# Reading a Nanobody's Grip on GroES

The target is GroES, a bacterial co-chaperonin, the lid-like partner of the chaperonin GroEL. The binder is a nanobody, a single antibody domain that meets its target mostly through three loops, CDR1, CDR2 and CDR3. Every structure and every outcome described here was computed; none was measured in a laboratory.

Target sequence: MKFRPLHDRVVVRRIESEEKTKGGIIIPDTAKEKPQEGEVVAVGPGARDEQGRVNALDVKAGDRVLFGKWSGTEVKIDGQDLLIMKESDIMGVVAL

Starting nanobody: QVQLVESGGGLVQAGGSLRLSCAASGFTVSTQSIHWYRQAPGKEREWVAAILPRGGATHYADSVKGRFTISRDNAKNTVYLQMNSLKPEDTAVYYCNVPLTIDNVLQGSYWGQGTQVTVSA

Computed backbone of the complex, before any changes:
Amino acid sequence: MKFRPLHDRVVVRRIESEEKTKGGIIIPDTAKEKPQEGEVVAVGPGARDEQGRVNALDVKAGDRVLFGKWSGTEVKIDGQDLLIMKESDIMGVVAL
Amino acid sequence: QVQLVESGGGLVQAGGSLRLSCAASGFTVSTQSIHWYRQAPGKEREWVAAILPRGGATHYADSVKGRFTISRDNAKNTVYLQMNSLKPEDTAVYYCNVPLTIDNVLQGSYWGQGTQVTVSA
């Protein structure tokens, strides 16, 4: 299934966190407050500002990003779990 | 068309090594994020490793970090998963995956048919 994000929307794949369950048990409280990591899969062309300019996103496909735990809408595309969020939901790009 | 073909699976004793191959056609592996997933009987499919486009940054699930290495050979359009210090819990069907993106548009997510890895105690 083809998917073209509109405006400032970003498709993200969640990356497993190092704070994963110990013996199947979620590490409570601190895990709830920590941001999540993801890989950018697709990006929109950008939002139009008040001067009519299209402002491209600061993220691109292949970037590793941090975002809030409750950010984005979950979708499954061709058997893969993905998230659709706005650029503003992304806290930053992890330098590699 | 887009196709991924895994190979290199087999039966190996605990502590042993295997190298899986994922031969790609219909796209250039260096331009895409390529992933390995695995699925053990009766369990949900789990992510194992990824190699990102261009710079080739690699990521691993905690359960395999330090033991598995993902790499690619651009001349052969092939991605590899080197699996060392294998454990019985690594037993699964291993799948290669590409969420294919062209011009920032997701074209689809493609999967190979998988290759069986069995690690005996």

Residues are numbered sequentially along each chain, so the nanobody numbers do not follow an antibody numbering scheme.

In the starting model, CDR3 did much of the work. Binder L106 sat among target residues F3, V41 and I77, and its backbone paired with that of F3. Nearby, N104 paired backbone to backbone with V43, the T101 side chain hydrogen-bonded to the backbone of V41, and S109 held D78 and Q80. CDR1 offered S33 and H35 to the acidic E39, while CDR2 reached R64 through H59 and L96 through A57. The surface is therefore mixed: a greasy patch ringed by charged and polar groups.

Each mutant below was built on the best design so far.

## 1. G to A at position 108

G108 sat in CDR3, only grazing target residues M1 and D78. The edit added a single methyl group. The mutant ranked lower than the starting design, which remained the best design so far. A108 touched the same two residues just as lightly, but neighboring S109 lost its contact with the Q80 side chain. Perhaps even this small group disturbed a tight stretch of loop.

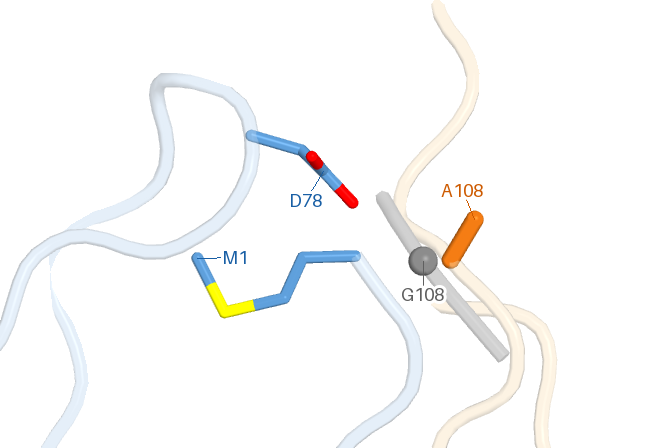
G to A at position 108, near target residues M1 and D78, with the old side chain in gray, the new one in orange and the target's residues in blue. These views use one predicted model apiece and draw its polar contacts as dashes; some don't hold up in repeat predictions, and the text doesn't count them.

## 2. N to L at position 104

N104, also in CDR3, paired with V43 through its backbone and rested against it. The edit swapped a polar side chain for a greasy one of similar size. Predicted binding was far weaker, and the edit was dropped. The model gave no reliable placement for L104, so its contacts cannot be compared. The likeliest reason is the lost polarity.

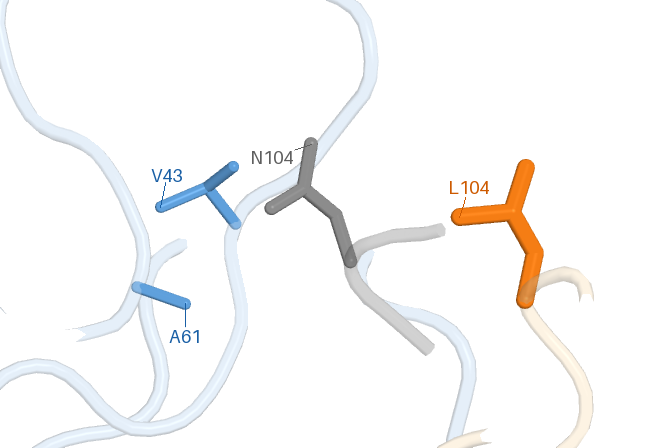
N to L at position 104, laid onto the earlier design's pose, near target residues V43 and A61.

## 3. V to Y at position 105

V105 rested on R4 of the target. Tyrosine brought a much larger, aromatic side chain to the same spot. The edit was predicted to be harmful, and the starting design stayed in front. Y105 still lay against R4, so the listed contacts do not explain the loss; the added bulk may have fitted poorly.

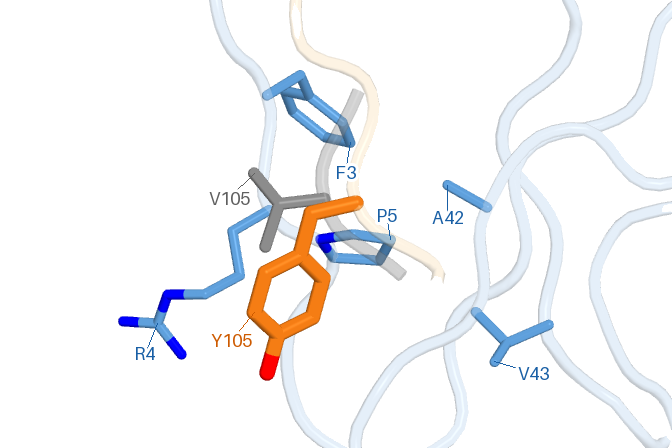
V to Y at position 105, near target residues F3, R4, P5, A42 and V43.

## 4. T to G at 101, V to I at 105, L to I at 106

Three CDR3 edits came together. T101 hydrogen-bonded to the backbone of V41, V105 touched R4, and L106 filled the patch formed by F3, V41 and I77. This mutant ranked far lower and was set aside. No trustworthy contacts emerged for any of the three new residues. Glycine has no side chain with which to replace threonine's hydrogen bond, which may have contributed, but the trial cannot separate the edits.

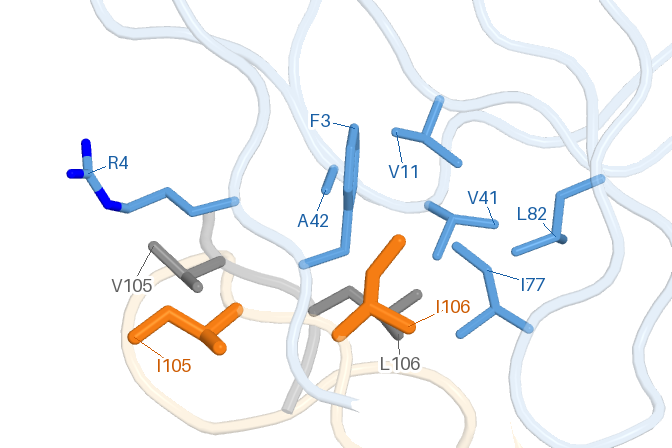
V to I at position 105 and L to I at position 106, near target residues F3, R4, V11, V41, A42, I77 and L82.

## 5. N to K at 104, L to I at 106, S to D at 109

N104 paired with V43, L106 sat in the greasy patch, and S109 hydrogen-bonded to D78 through its backbone and to Q80. The edits put a positive charge at 104 and a negative one at 109. A large predicted loss followed, and none of the edits was kept. The new side chains could not be placed with confidence. One plausible problem is D109, whose charge would sit near the like-charged D78, though no single edit can be blamed.

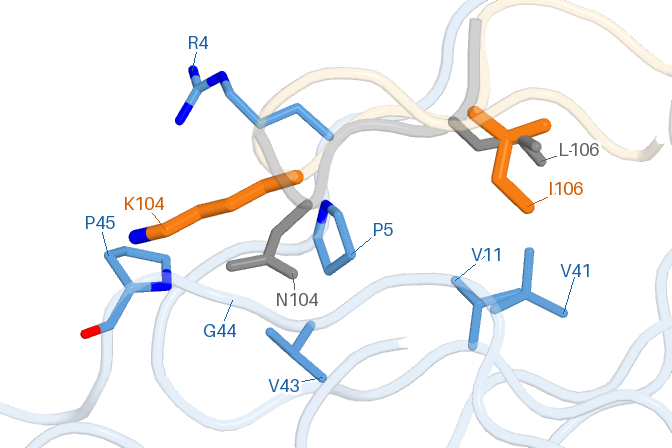
N to K at position 104 and L to I at position 106, laid onto the earlier design's pose, near target residues R4, P5, V11, V41, V43, G44 and P45.

## 6. Q to L at position 107

Q107 made slight contact with M1 and K2. Leucine is close to it in size but has no polar group. The mutant was predicted to bind less well, and glutamine stayed. L107 had no dependable position in the model. A greasy side chain may simply be less at home than a polar one beside the charged K2.

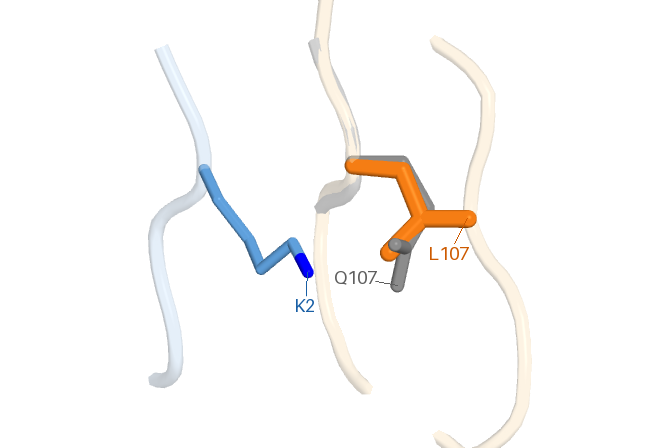
Q to L at position 107, near target residue K2.

## 7. H to F at 35, A to L at 50, N to D at 97

H35 lay against R13 and hydrogen-bonded to E39; A50 only brushed R13; N97 hydrogen-bonded to Q80. The edits made 35 purely aromatic, enlarged 50 and charged 97. Predicted binding was far weaker, so the starting design still led. The model was too uncertain to show new contacts. Phenylalanine cannot replace histidine's hydrogen bond to E39, a possible part of the loss that this trio does not isolate.

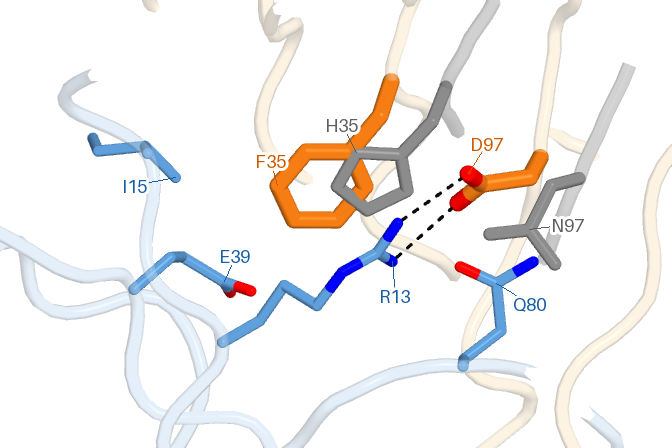
H to F at position 35 and N to D at position 97, near target residues R13, I15, E39 and Q80.

## 8. S to R at 33, N to E at 97, S to L at 109

S33 hydrogen-bonded to E39, N97 to Q80, and S109 to both D78 and Q80. Two edits introduced charges facing opposite charges on the target; the third replaced serine with a greasy residue. The mutant ranked lower and was not carried forward. The hoped-for pairs of such chemistry did form in the model: R33 with E39, and E97 with R13. But the nanobody shifted, H35 and W47 came away from R13, L52 left E39, and L109 lost the hydrogen bond to Q80. The new salt bridges may not have repaid those losses.

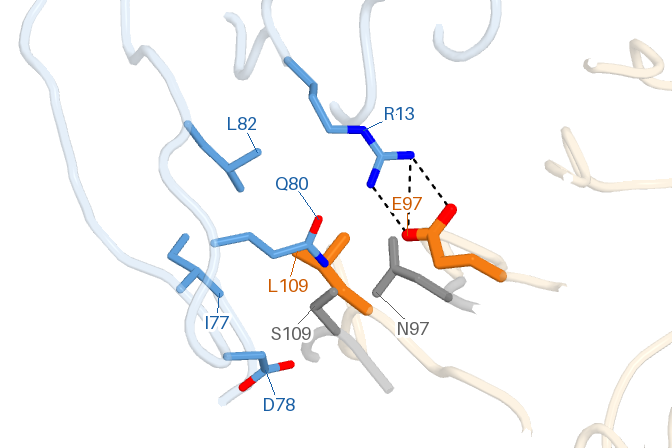
N to E at position 97 and S to L at position 109, near target residues R13, I77, D78, Q80 and L82.

## 9. A to S at 57, T to N at 101, L to V at 106

A57 in CDR2 touched L96, T101 held the backbone of V41, and L106 filled the greasy patch. The edits made 57 more polar, enlarged 101 and trimmed 106. This combination was predicted to be very harmful and was discarded. No contacts could be read with confidence. Valine's smaller size may have left the patch less well filled, but the other two edits could equally matter.

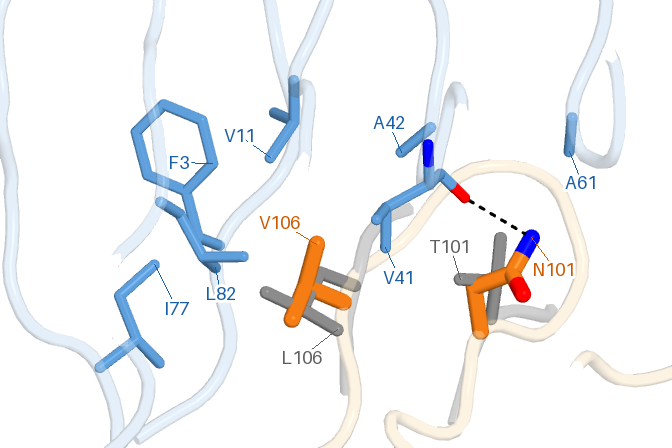
T to N at position 101 and L to V at position 106, near target residues F3, V11, V41, A42, A61, I77 and L82.

## 10. N to Y at position 104

This edit returned to N104 and its backbone pairing with V43, this time with a large aromatic replacement. The mutant ranked lower, and asparagine kept its place. Y104 still rested against V43, but the backbone hydrogen bond was gone. The bulk of tyrosine may have pushed the two chains out of register.

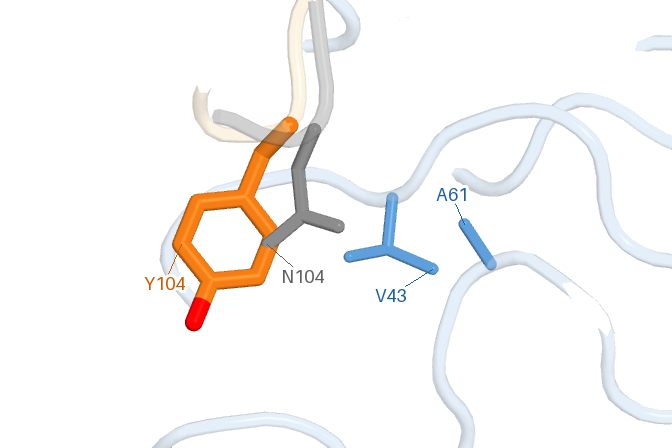
N to Y at position 104, near target residues V43 and A61.

## 11. H to Q at position 59

H59, in CDR2, lay against R64 and hydrogen-bonded to it. Glutamine is also polar, but is neutral and has no ring. The edit was predicted to be helpful, and this mutant became the best design so far. Q59 turned to I15 instead, while V105 picked up a contact with K2. Histidine can carry a positive charge, so a neutral residue may be easier to keep near R64; the contacts alone do not settle it.

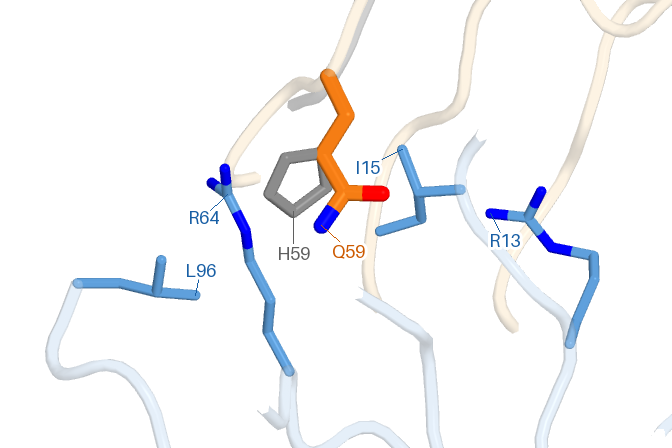
H to Q at position 59, near target residues R13, I15, R64 and L96.

## 12. S to T at 33, T to L at 101, L to R at 106

S33 hydrogen-bonded to E39, T101 to the backbone of V41, and L106 sat against F3, V41 and I77. The edits kept 33 polar, made 101 greasy and put a charge at 106. Predicted binding fell sharply, and Q59 was carried on without them. The model offered no confident contacts. A charged arginine is a poor match for a greasy patch, a probable though unisolated cause.

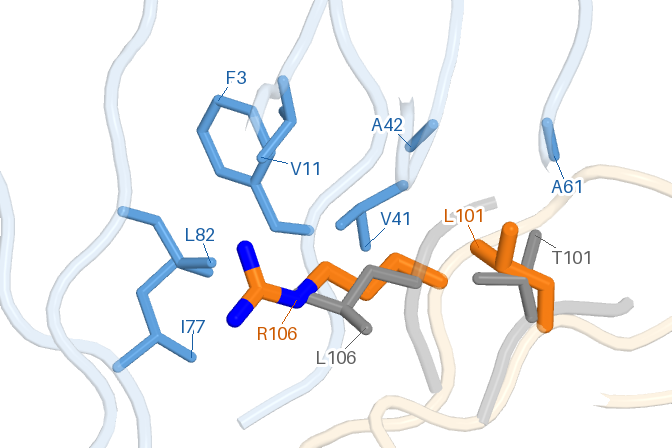
T to L at position 101 and L to R at position 106, laid onto the earlier design's pose, near target residues F3, V11, V41, A42, A61, I77 and L82.

## 13. V to D at position 105

V105 now touched both K2 and R4. Aspartate would bring a negative charge to two positive neighbors. Even so, the mutant ranked far lower and was rejected. D105 had no reliable placement, and simple charge matching would have suggested the opposite result, so the cause remains unexplained.

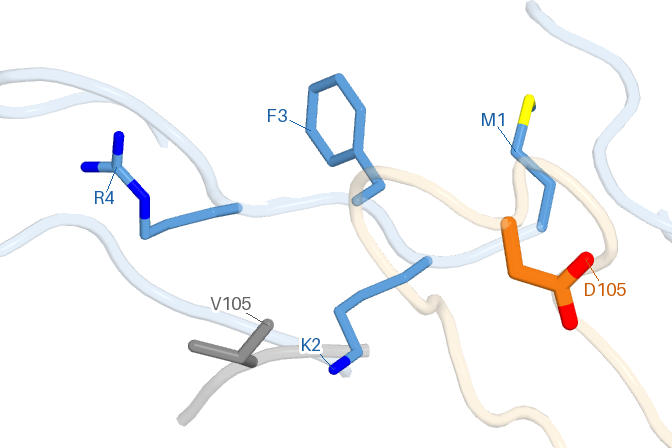
V to D at position 105, laid onto the earlier design's pose, near target residues M1, K2, F3 and R4.

## 14. S to N at 33, T to Y at 101, S to T at 109

S33 bonded to E39, T101 to the backbone of V41, and S109 to D78 and Q80. All three replacements were polar, and all were larger. The result was a large predicted loss, and the design with Q59 held its lead. No contacts could be trusted. Crowding, above all from tyrosine at 101, is a reasonable guess, but the edits were not tested apart.

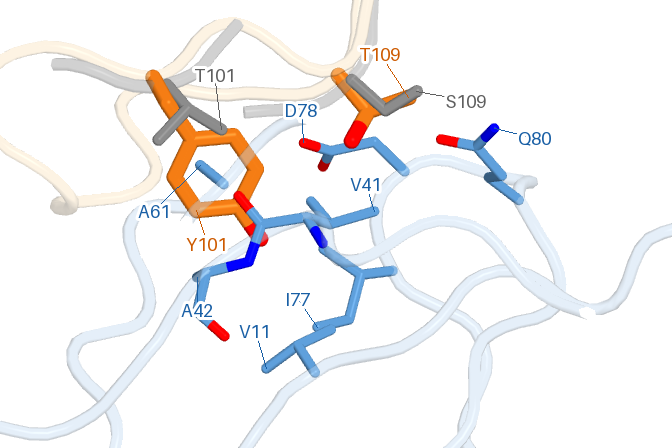
T to Y at position 101 and S to T at position 109, laid onto the earlier design's pose, near target residues V11, V41, A42, A61, I77, D78 and Q80.

## 15. P to N at 53, P to M at 99, L to I at 106

P53 in CDR2 touched G62, P99 in CDR3 made light contact with V41 and Q80, and L106 occupied the greasy patch. This mutant was predicted to bind more strongly, and all three edits were carried forward. M99 reached V41, Q80 and L82, while I106 kept its pairing with F3 and added V11 and A42. N53 touched the target only lightly. Some older contacts were lost, including the Y37 hydrogen bond to Q80. Fuller greasy contact probably helped, but the gain belongs to the trio.

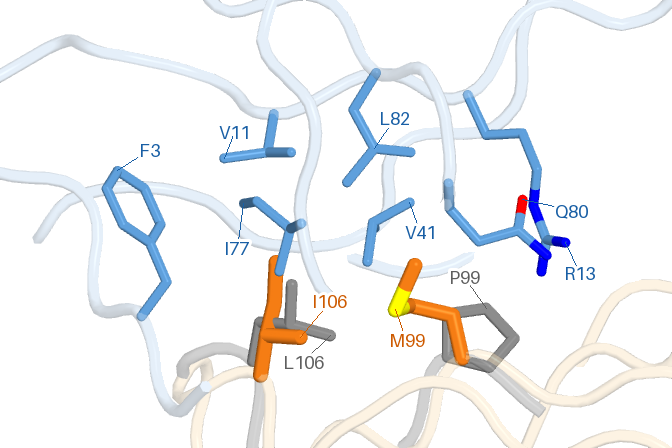
P to M at position 99 and L to I at position 106, near target residues F3, V11, R13, V41, I77, Q80 and L82.

## 16. M to P at 99, T to V at 101, I to L at 106

Two of these edits restored starting residues, at 99 and 106; the third replaced T101, whose side chain held the backbone of V41. M99 and I106 were both seated in the greasy patch. The mutant ranked far lower, and the best design so far was unchanged. P99 kept only V41, L106 lost V11, V41 and A42, and V101 touched V41 and A42 without the hydrogen bond. Reduced greasy contact and that missing bond both fit the loss, in unknown shares.

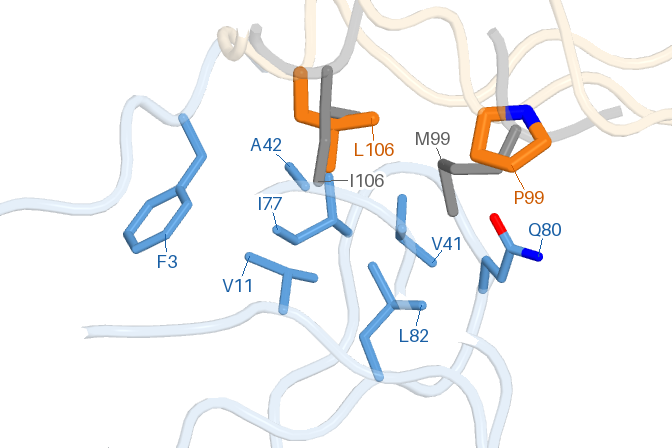
M to P at position 99 and I to L at position 106, near target residues F3, V11, V41, A42, I77, Q80 and L82.

## 17. L to N at position 52

L52, in CDR2, lay against two charged residues, E39 and R64. Asparagine is smaller and polar. The edit was predicted to strengthen binding, and the mutant became the best design so far. The N52 side chain hydrogen-bonded to the backbone of G62, H35 regained its hydrogen bond to R13, and A57 and Q59 both met L96. A polar side chain probably suits these surroundings better than a greasy one.

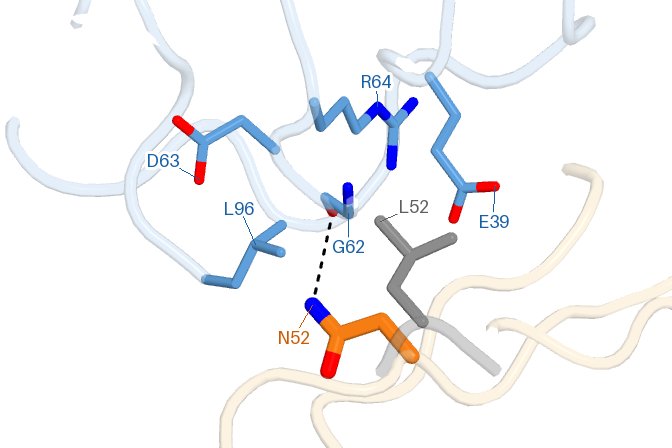
L to N at position 52, near target residues E39, G62, D63, R64 and L96.

## 18. T to D at 58, G to Y at 108, S to L at 109

T58 had no steady contact with the target, G108 grazed D78, and S109 bonded to D78 and Q80. The edits added a charge, a large ring and a greasy side chain. Predicted binding was far weaker, and all three were dropped. D58 still touched nothing steadily and Y108 lay against D78. L109 kept its backbone bond to D78 but not the hydrogen bond to Q80, while H35 lost its bond to R13. The missing polar contact at 109 may be part of the reason.

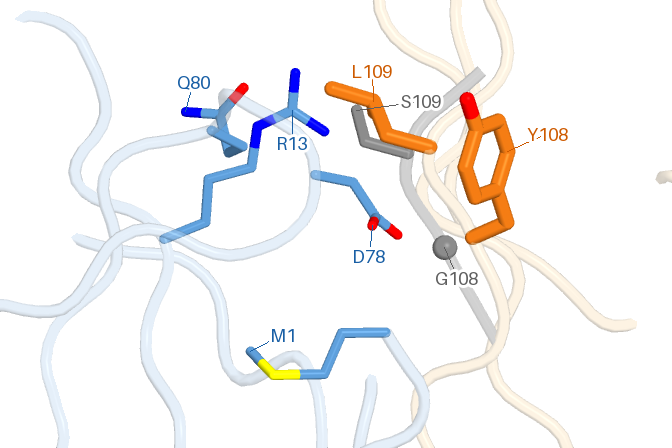
G to Y at position 108 and S to L at position 109, near target residues M1, R13, D78 and Q80.

## The best design overall

The best design was the mutant with N52, carrying N53, Q59, M99 and I106 from earlier rounds. It was predicted to bind far better than the starting nanobody.

Final nanobody: QVQLVESGGGLVQAGGSLRLSCAASGFTVSTQSIHWYRQAPGKEREWVAAINNRGGATQYADSVKGRFTISRDNAKNTVYLQMNSLKPEDTAVYYCNVMLTIDNVIQGSYWGQGTQVTVSA

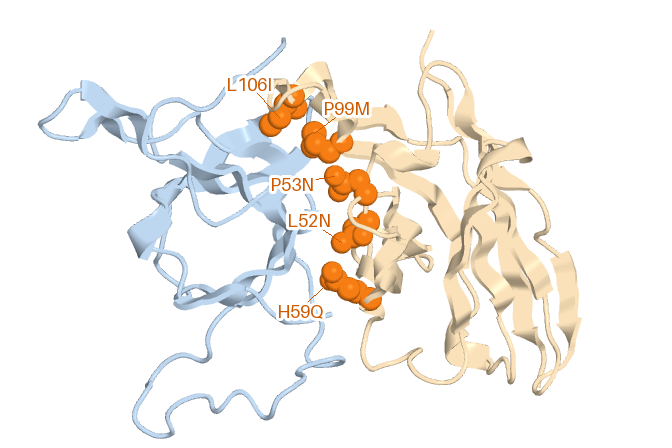
The whole final complex, with the target in pale blue, the binder in pale orange and the side chains that differ from the start as orange spheres.

## What this target wants from a binder

The predictions favor a CDR3 that fills the greasy patch while keeping its polar anchors. Position 106 faces F3, V11, V41, A42 and I77 and calls for a greasy side chain. Isoleucine appears in the best design, yet it also appeared in losing groups, so it is no guarantee. Methionine at 99 adds contact with V41 and L82, though its benefit was never isolated.

Around that patch, polarity and size matter. Asparagine at 104 is the best-supported choice beside V43: leucine and tyrosine each ranked lower alone. Threonine at 101 and serine at 109 hold V41, D78 and Q80; every group that replaced either one lost, though always alongside other edits. Valine at 105, glutamine at 107 and glycine at 108 are also best left alone, since single edits at each were predicted to be harmful.

In CDR2, the predictions favor neutral polar side chains: asparagine at 52, near G62, and glutamine at 59, which in the final model meets R64 and L96. In CDR1, S33 and H35 supply hydrogen bonds to E39, and H35 another to R13.

What to avoid is bulk in the tight parts of CDR3, a charge in the greasy patch, and greasy side chains where a hydrogen bond is already in place. Nor should a new salt bridge be trusted by itself: two formed in one mutant that still ranked lower, because a good local pair can come at the expense of the wider fit.